Designing a minibinder against a Paracoccus tetracyclin repressor-like protein

The target, a tetracyclin repressor-like C-terminal domain-containing protein from Paracoccus: MTLLNDRQNRDLADANITDPIEQLNCFLQSYLDWADENPVFFEVMARGLSSPIKPDGTLQRYTLSMRDLCLRKLREAQQLGILSADLDIETAVMMMHYLVKGTNMVFATRSIDPWLKCDPRPFRELSGHIFSEFMRYMTQANAPASTENA

The starting design, a 92-residue minibinder: SGYLDELEELLELLEDVAEENPGGEVTVTVTEDPDTDRATATIIDPNGDAVEFDADKSVARFLLFVGNPAKLFGFTSEDVAEFLQEVIDIIQ

Here is the predicted structure of the unmutated complex.
């Protein structure tokens, strides 16, 4: 999975995270940490995904493997009742994909985008909140009220 | 250009590992020097044999970013080398 590194695999094991939505959020936050710390290679990866030199190369296989993992985690969460049985998993994974692509574009254009000039939050903070809010909205629509009050 | 030279060196190393371990996976670990921009990447083949590669922190972190998830997805050392070649082609 492109969002994990050794540190995050250790952190997930230490936290004993078994909730597939929490796992996905951790994976996405890890991606943002890596991107924030490695802007040159982040831009190279974003460029390669936007204009692939080899349409069926390993870069494309890598991102398709990411898609399959995300689908598996969303379906697992749906089977566990964390997500509504009515949630369209295929659309949800595409929305996650768009959020990641949007983050790549925000990083590339943040100095000239008038919407971003109006938001004082650093790139990492804004992007992290967007991912966390998306995860929260998906689960909030299905969350049983009684568990939150116990 | 500095990254390109180290990436090409790393590609040759990974191609050697792949040739010696057809269909094998690799494990990547990275040790960063907290006082400089240098790091040591360690590439461990399926037999537990390790090869160390000194590089810029950014290059080492990129190899870690690619290598660890590649193991999860079942990418071989050859697939990681091909991935690295694609990155080199993008930079050029």
């Amino acid at each position: 999975m492109t969002l994990l590194n050794d540190r995050q695999n250790r952190d997930l094991a230490d936290a004993n995270i078994t909730d597939p939505i929490e796992q996905l959020n951790c994976f996405l936050q890890s991606y943002l940490d890596w991107a924030d710390e490695n802007p040159v290679f982040f831009e190279v990866m974003a460029r390669g995904l936007s204009s692939p030199i080899k349409p069926d190369g390993t870069l494309q296989r890598y991102t398709l493997s990411m898609r399959d993992l995300c689908l598996r985690k969303l379906r697992e969460a749906q089977q566990l009742g964390i997500l509504s049985a009515d949630l369209d998993i295929e659309t949800a994974v595409m929305m996650m994909h768009y959020l990641v692509k949007g983050t790549n574009m925000v990083f590339a254009t943040r100095s000239i985008d008038p919407w971003l000039k109006c938001d004082p939050r650093p790139f990492r903070e804004l992007s992290g909140h967007i991912f966390s809010e998306f995860m929260r909205y998906m689960t909030q629509a299905n969350a049983p009220a009684s568990t939150e009050n116990a | 250009s500095g990254y390109l030279d180290e990436l090409e060196e790393l590609l040759e190393l990974l191609e050697d590992v792949a040739e010696e371990n057809p269909g094998g996976e690799v494990t990547v670990t990275v040790t960063e020097d907290p006082d400089t921009d240098r790091a040591t990447a360690t590439i461990i083949d399926p037999n537990g044999d390790a090869v160390e590669f000194d590089a810029d922190k950014s290059v080492a972190r990129f190899l870690l970013f690619v290598g660890n998830p590649a193991k999860l997805f079942g990418f071989t050392s050859e697939d990681v080398a091909e991935f690295l070649q694609e990155v080199i082609d993008i930079i050029q």

Let's begin with the site, which is largely helical. Target V40, F41, V44 and M45 form a greasy patch, covered by side chains from the binder's helices 1, 2 and 3. Alongside it, target T58, L59 and Y62 meet helix 3, while Y62, S65, M66 and L69 meet helix 2. Target K54 and R61 offer positive charges.

Every structure here is computed, and every gain or loss in binding is a prediction that no measurement has confirmed. Swaps are always in the binder, and each variant is compared with the parent sequence, meaning the best design so far.

1. We start with F65W, D79Y and F83N, and the variant ranks far worse. It has no reliable pose, so we reason from the parent. There, binder F65 rests on target W34, binder D79 forms a salt bridge with target R61, and binder F83 covers target M45, T58, L59 and Y62. Added bulk, a lost charge and a polar group in a greasy spot could each be responsible.

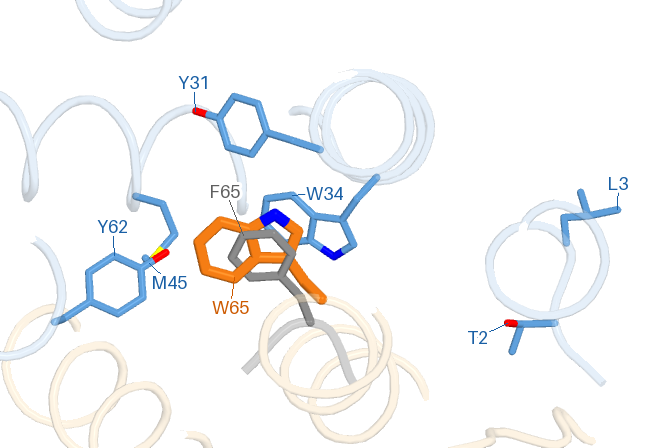
F65W near target Y31, W34, M45 and Y62, with the old side chain gray, the new one orange and target residues blue. Only one of the repeated predictions is pictured each time, with dashes for its possible hydrogen bonds; only those that persist from model to model count as bonds in the text.

2. Next come D49N, E82D and F83L, which together are predicted to boost binding. In helix 3, leucine at 83 keeps target T58, L59 and Y62 but no longer reaches M45. The shorter D82 stays against target T58 and gives up a salt bridge to K54. Binder N68 also loses its hydrogen bond to target D6, and position 49 has no lasting contact. These losses don't explain the gain, but all three swaps enter the parent sequence.

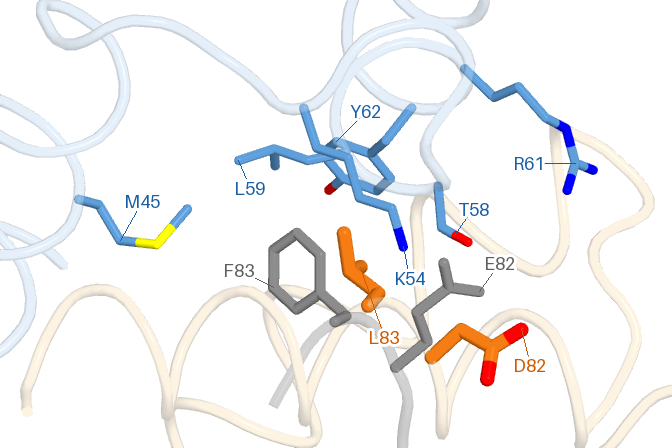
F83L and E82D beside target M45, K54, T58, L59 and Y62.

3. With F62I and F73D, the design ranks far worse, and its placement becomes uncertain. Both rings belong to helix 2: in the parent, F62 lies on target W34, F41 and M45, and F73 on target Y62, S65, M66 and L69. Isoleucine offers less surface, and aspartate brings charge to a mostly nonpolar patch, so either may be costly.

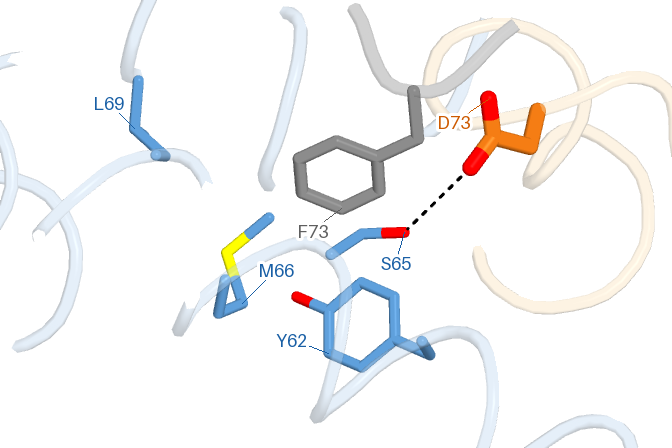
F73D with target Y62, S65, M66 and L69.

4. P69L, L72D and L83S are predicted to diminish binding sharply, and no dependable pose emerges. Binder P69 sits against target Y62 in the parent, while binder L72 only grazes target L69. Serine at 83 would remove most of the side chain covering target T58, L59 and Y62. That is a plausible cause, though we can't separate it from the other swaps.

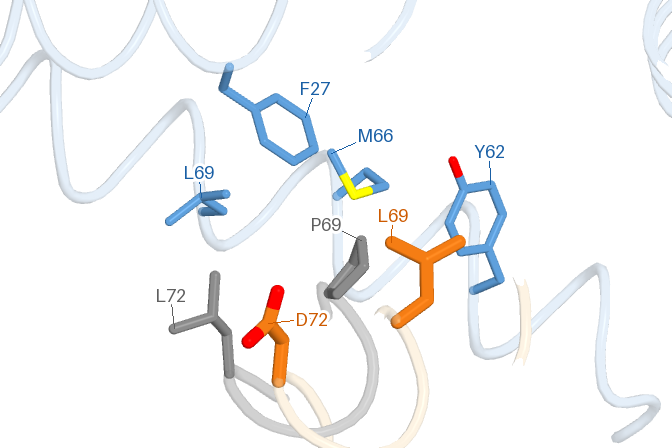
P69L and L72D near target F27, Y62, M66 and L69.

5. Now take P34L with E86F: the pair ranks far worse. The model cannot place this variant with confidence. Binder P34 is a loop residue with no regular target contact, but E86, in helix 3, hydrogen-bonds to the backbone of target T58 and L59. A carboxylate suits exposed backbone NH groups, and phenylalanine cannot stand in for it, making E86F the likelier cause.

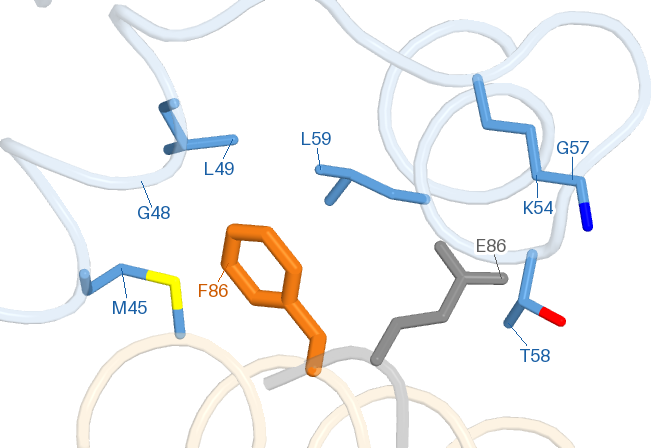
E86F among target K54, G57, T58 and L59.

6. The loop swaps E25Q and P46A give a variant that ranks better. Neither position touches the target consistently, before or after, so the contacts offer no explanation. Removing a charge or a proline might act through the binder's own fold. Both join the parent sequence.

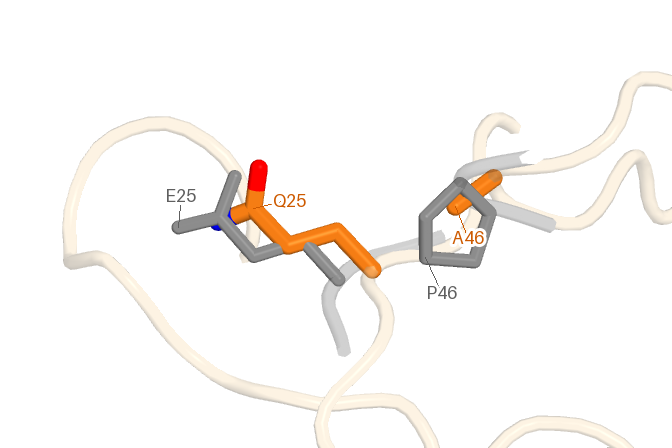
E25Q and P46A, with no target residue close enough to be drawn.

7. What about F73M and F75L? They are predicted to diminish binding greatly. Methionine at 73 reaches the same target residues as the ring, but leucine at loop position 75 keeps only target Y62, losing T58 and R61. Binder Y3 and L83 also slip off target V40 and T58, respectively, although binder L72 gains target L12. Broad aromatic faces seem to fill this region better than aliphatic chains.

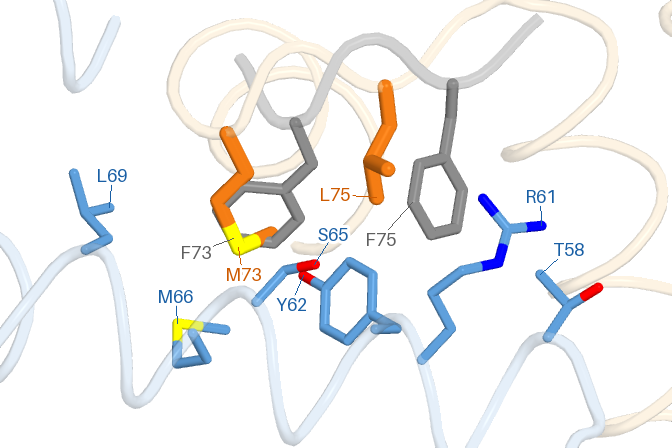
F73M and F75L against target T58, R61, Y62, S65, M66 and L69.

8. Combining P34L, F65L and F73N yields a design that ranks far worse. Without a trustworthy pose, we look at what is removed: binder F65 lies against target Y31 and W34, and binder F73 spans target Y62, S65, M66 and L69. Leucine sacrifices ring-to-ring packing, and asparagine is small and polar. Either could matter, as could the loop swap.

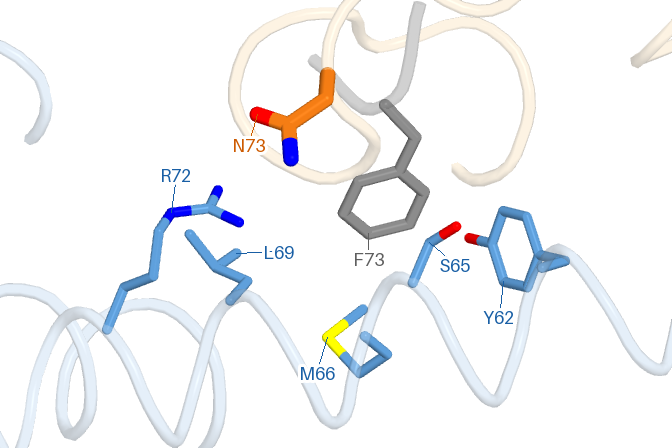
F73N, laid onto the earlier design's pose, near target Y62, S65, M66 and L69.

9. For E86P and I90V, both in helix 3, the prediction is greatly diminished binding. No pose is convincing. Proline cannot reproduce the glutamate's hydrogen bonds to the backbone of target T58 and L59, and it tends to break helices. Valine also shortens the side chain resting on target G48.

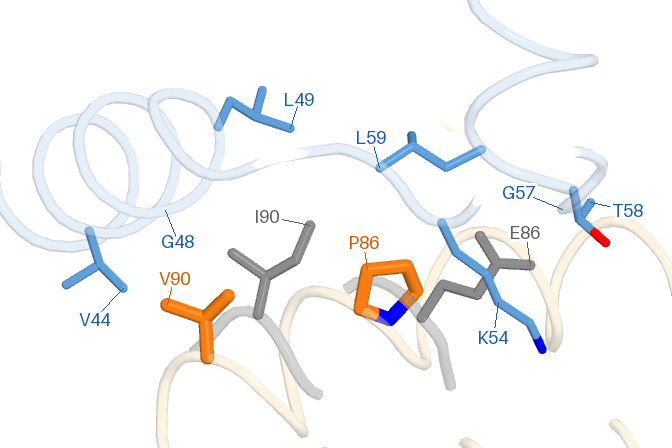
E86P and I90V, laid onto the earlier design's pose, near target G48, G57, T58 and L59.

10. The variant carrying E32Y and E86T ranks far worse. Its position on the target is unresolved. Binder E32, in strand 1, has no stable contact in the parent, which directs suspicion to 86. Threonine can form hydrogen bonds, but it is uncharged and probably too short to reach the backbone of target T58 and L59.

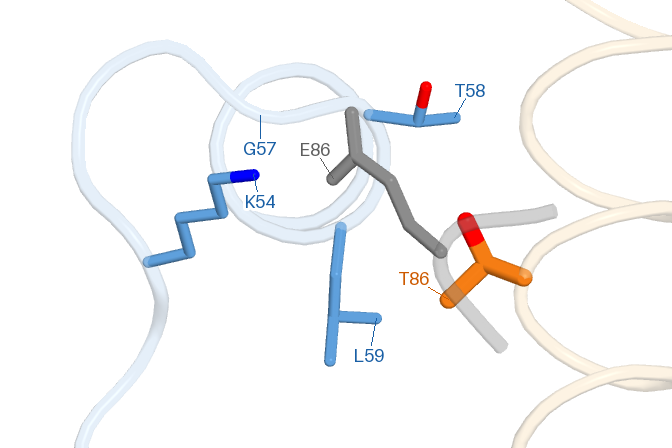
E86T beside target K54, G57, T58 and L59.

11. E32T, L83Q and E86W together are predicted to diminish binding by a wide margin. Here the binder shifts. Tryptophan at 86 lies on target L59 and Y62 without the backbone hydrogen bonds, glutamine at 83 keeps only target Y62, and position 32 still makes no steady contact. Binder F65 picks up target F27 and S30, but binder F73 leaves target Y62 and S65. The new packing apparently cannot replace the old.

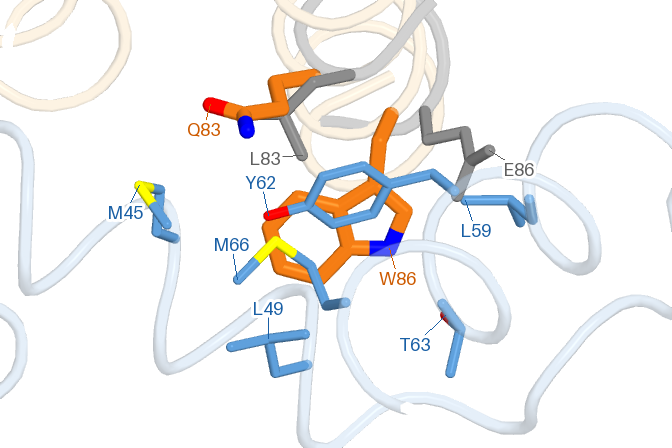
E86W and L83Q near target M45, L59, Y62 and M66, with the old binder laid onto the new pose.

12. We turn to P69N and D89E, and this variant ranks better. Asparagine at 69 keeps the packing on target Y62 and adds a hydrogen bond that proline cannot make. The longer glutamate at 89 forms a salt bridge with target K54, where aspartate had no steady partner. Elsewhere, strand 1 pairs with the target's N-terminus: binder V30 and E32 bond backbone to backbone with target L4 and T2, and binder T31 touches target M1. Any of these may contribute, and both swaps pass into the parent sequence.

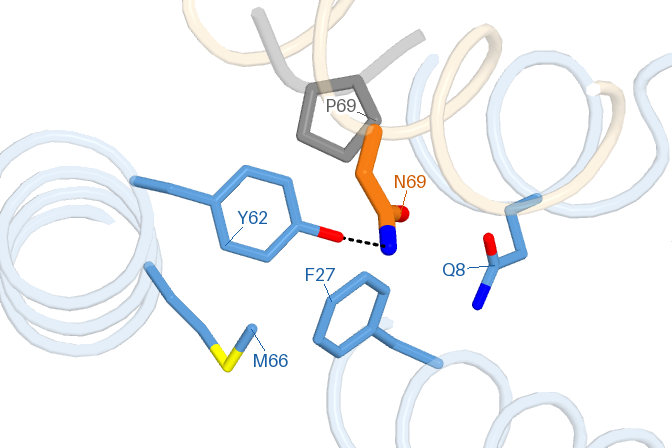
P69N with target Q8, F27, Y62 and M66.

13. L7F with L64A is predicted to diminish binding. In helix 1, phenylalanine at 7 meets target F41 just as leucine does. In helix 2, alanine at 64 loses target L4, and the strand's backbone bonds disappear, despite a new hydrogen bond from binder S58 to target N38. Binder L64 may help hold the target's N-terminus in place.

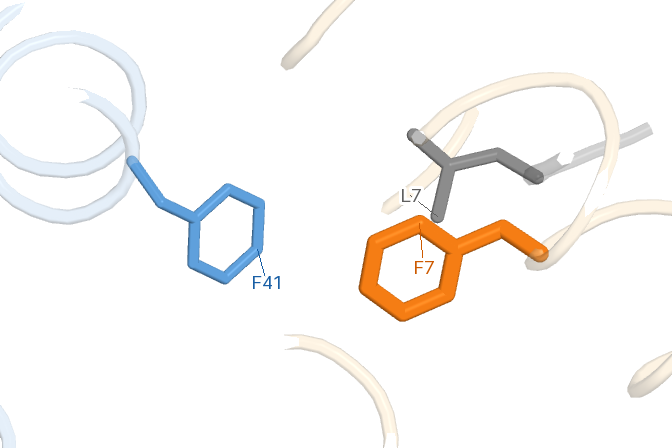
L7F next to target F41.

14. Pair T31V with F62I, and the result ranks far worse. The binder moves: isoleucine at 62 loses target F41 and M45, valine at 31 loses target M1, and the strand pairing goes. Both variants containing F62I fare badly, suggesting that this patch needs the ring's reach, though neither tests it alone.

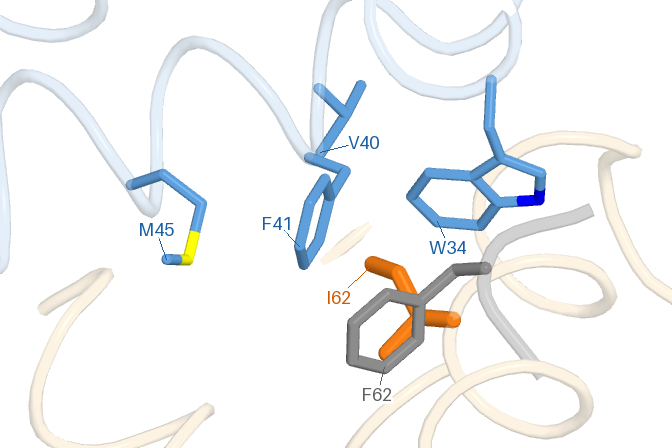
F62I near target W34, V40, F41 and M45.

15. After V51T and L83I, the design ranks worse. Position 51, in strand 3, has no lasting contact either way, and isoleucine at 83 touches target T58, L59 and Y62 as leucine does. Binder D82 gains a hydrogen bond to target T58, yet the strand pairing is lost. Isoleucine's branching near the backbone may subtly reseat helix 3, but the local contacts don't settle it.

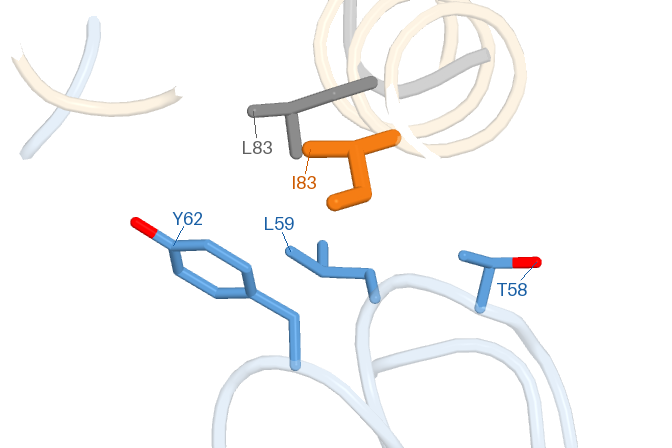
L83I against target T58, L59 and Y62.

16. The swaps L7Y, V30L and E86A are predicted to diminish binding substantially. No credible pose is found. In the parent, binder L7 touches target F41, and binder V30 pairs with target L4. Tyrosine adds bulk, leucine favors strands less than valine, and alanine cannot hydrogen-bond to target T58 and L59 through its side chain. Each may play a part.

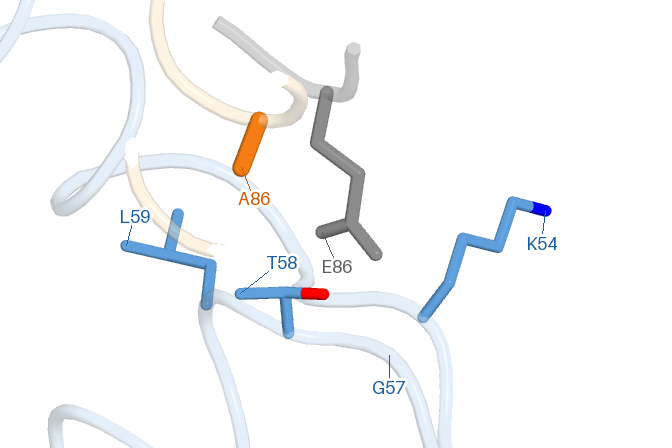
E86A with target K54, G57, T58 and L59.

The best design overall is variant 12, which carries E25Q, P46A, D49N, P69N, E82D, F83L and D89E. It ranks far better than the start, and its interface is predicted with confidence.

The final sequence: SGYLDELEELLELLEDVAEENPGGQVTVTVTEDPDTDRATATIIDANGNAVEFDADKSVARFLLFVGNNAKLFGFTSEDVADLLQEVIEIIQ

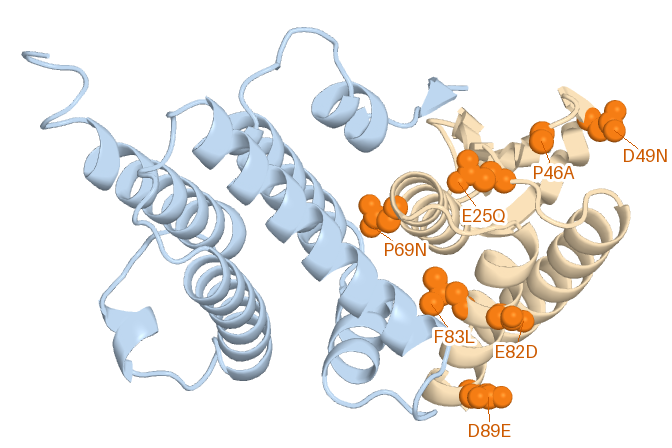
The whole final complex, with the target pale blue, the binder pale orange and side chains that differ from the start as orange spheres.

So what does this target want? Because the swaps come in groups, each preference is an inference. The predictions favor glutamate at binder 86, reaching the backbone of target T58 and L59; every variant replacing it ranks far worse. They favor phenylalanines at binder 62, on target F41 and M45, at binder 65, on target Y31 and W34, and at binder 73 and 75, around target Y62. At binder 83, leucine appears to suit best, with phenylalanine workable and isoleucine less favored.

Around that core, the predictions favor asparagine at binder 69 for target Y62, glutamate at binder 89 for target K54, and strand 1 paired with the target's N-terminus, with binder L64 alongside. They argue against polar side chains at binder 73 or 83, against trading the phenylalanines for smaller residues, and against giving up the hydrogen bonds at 86 for greasy bulk.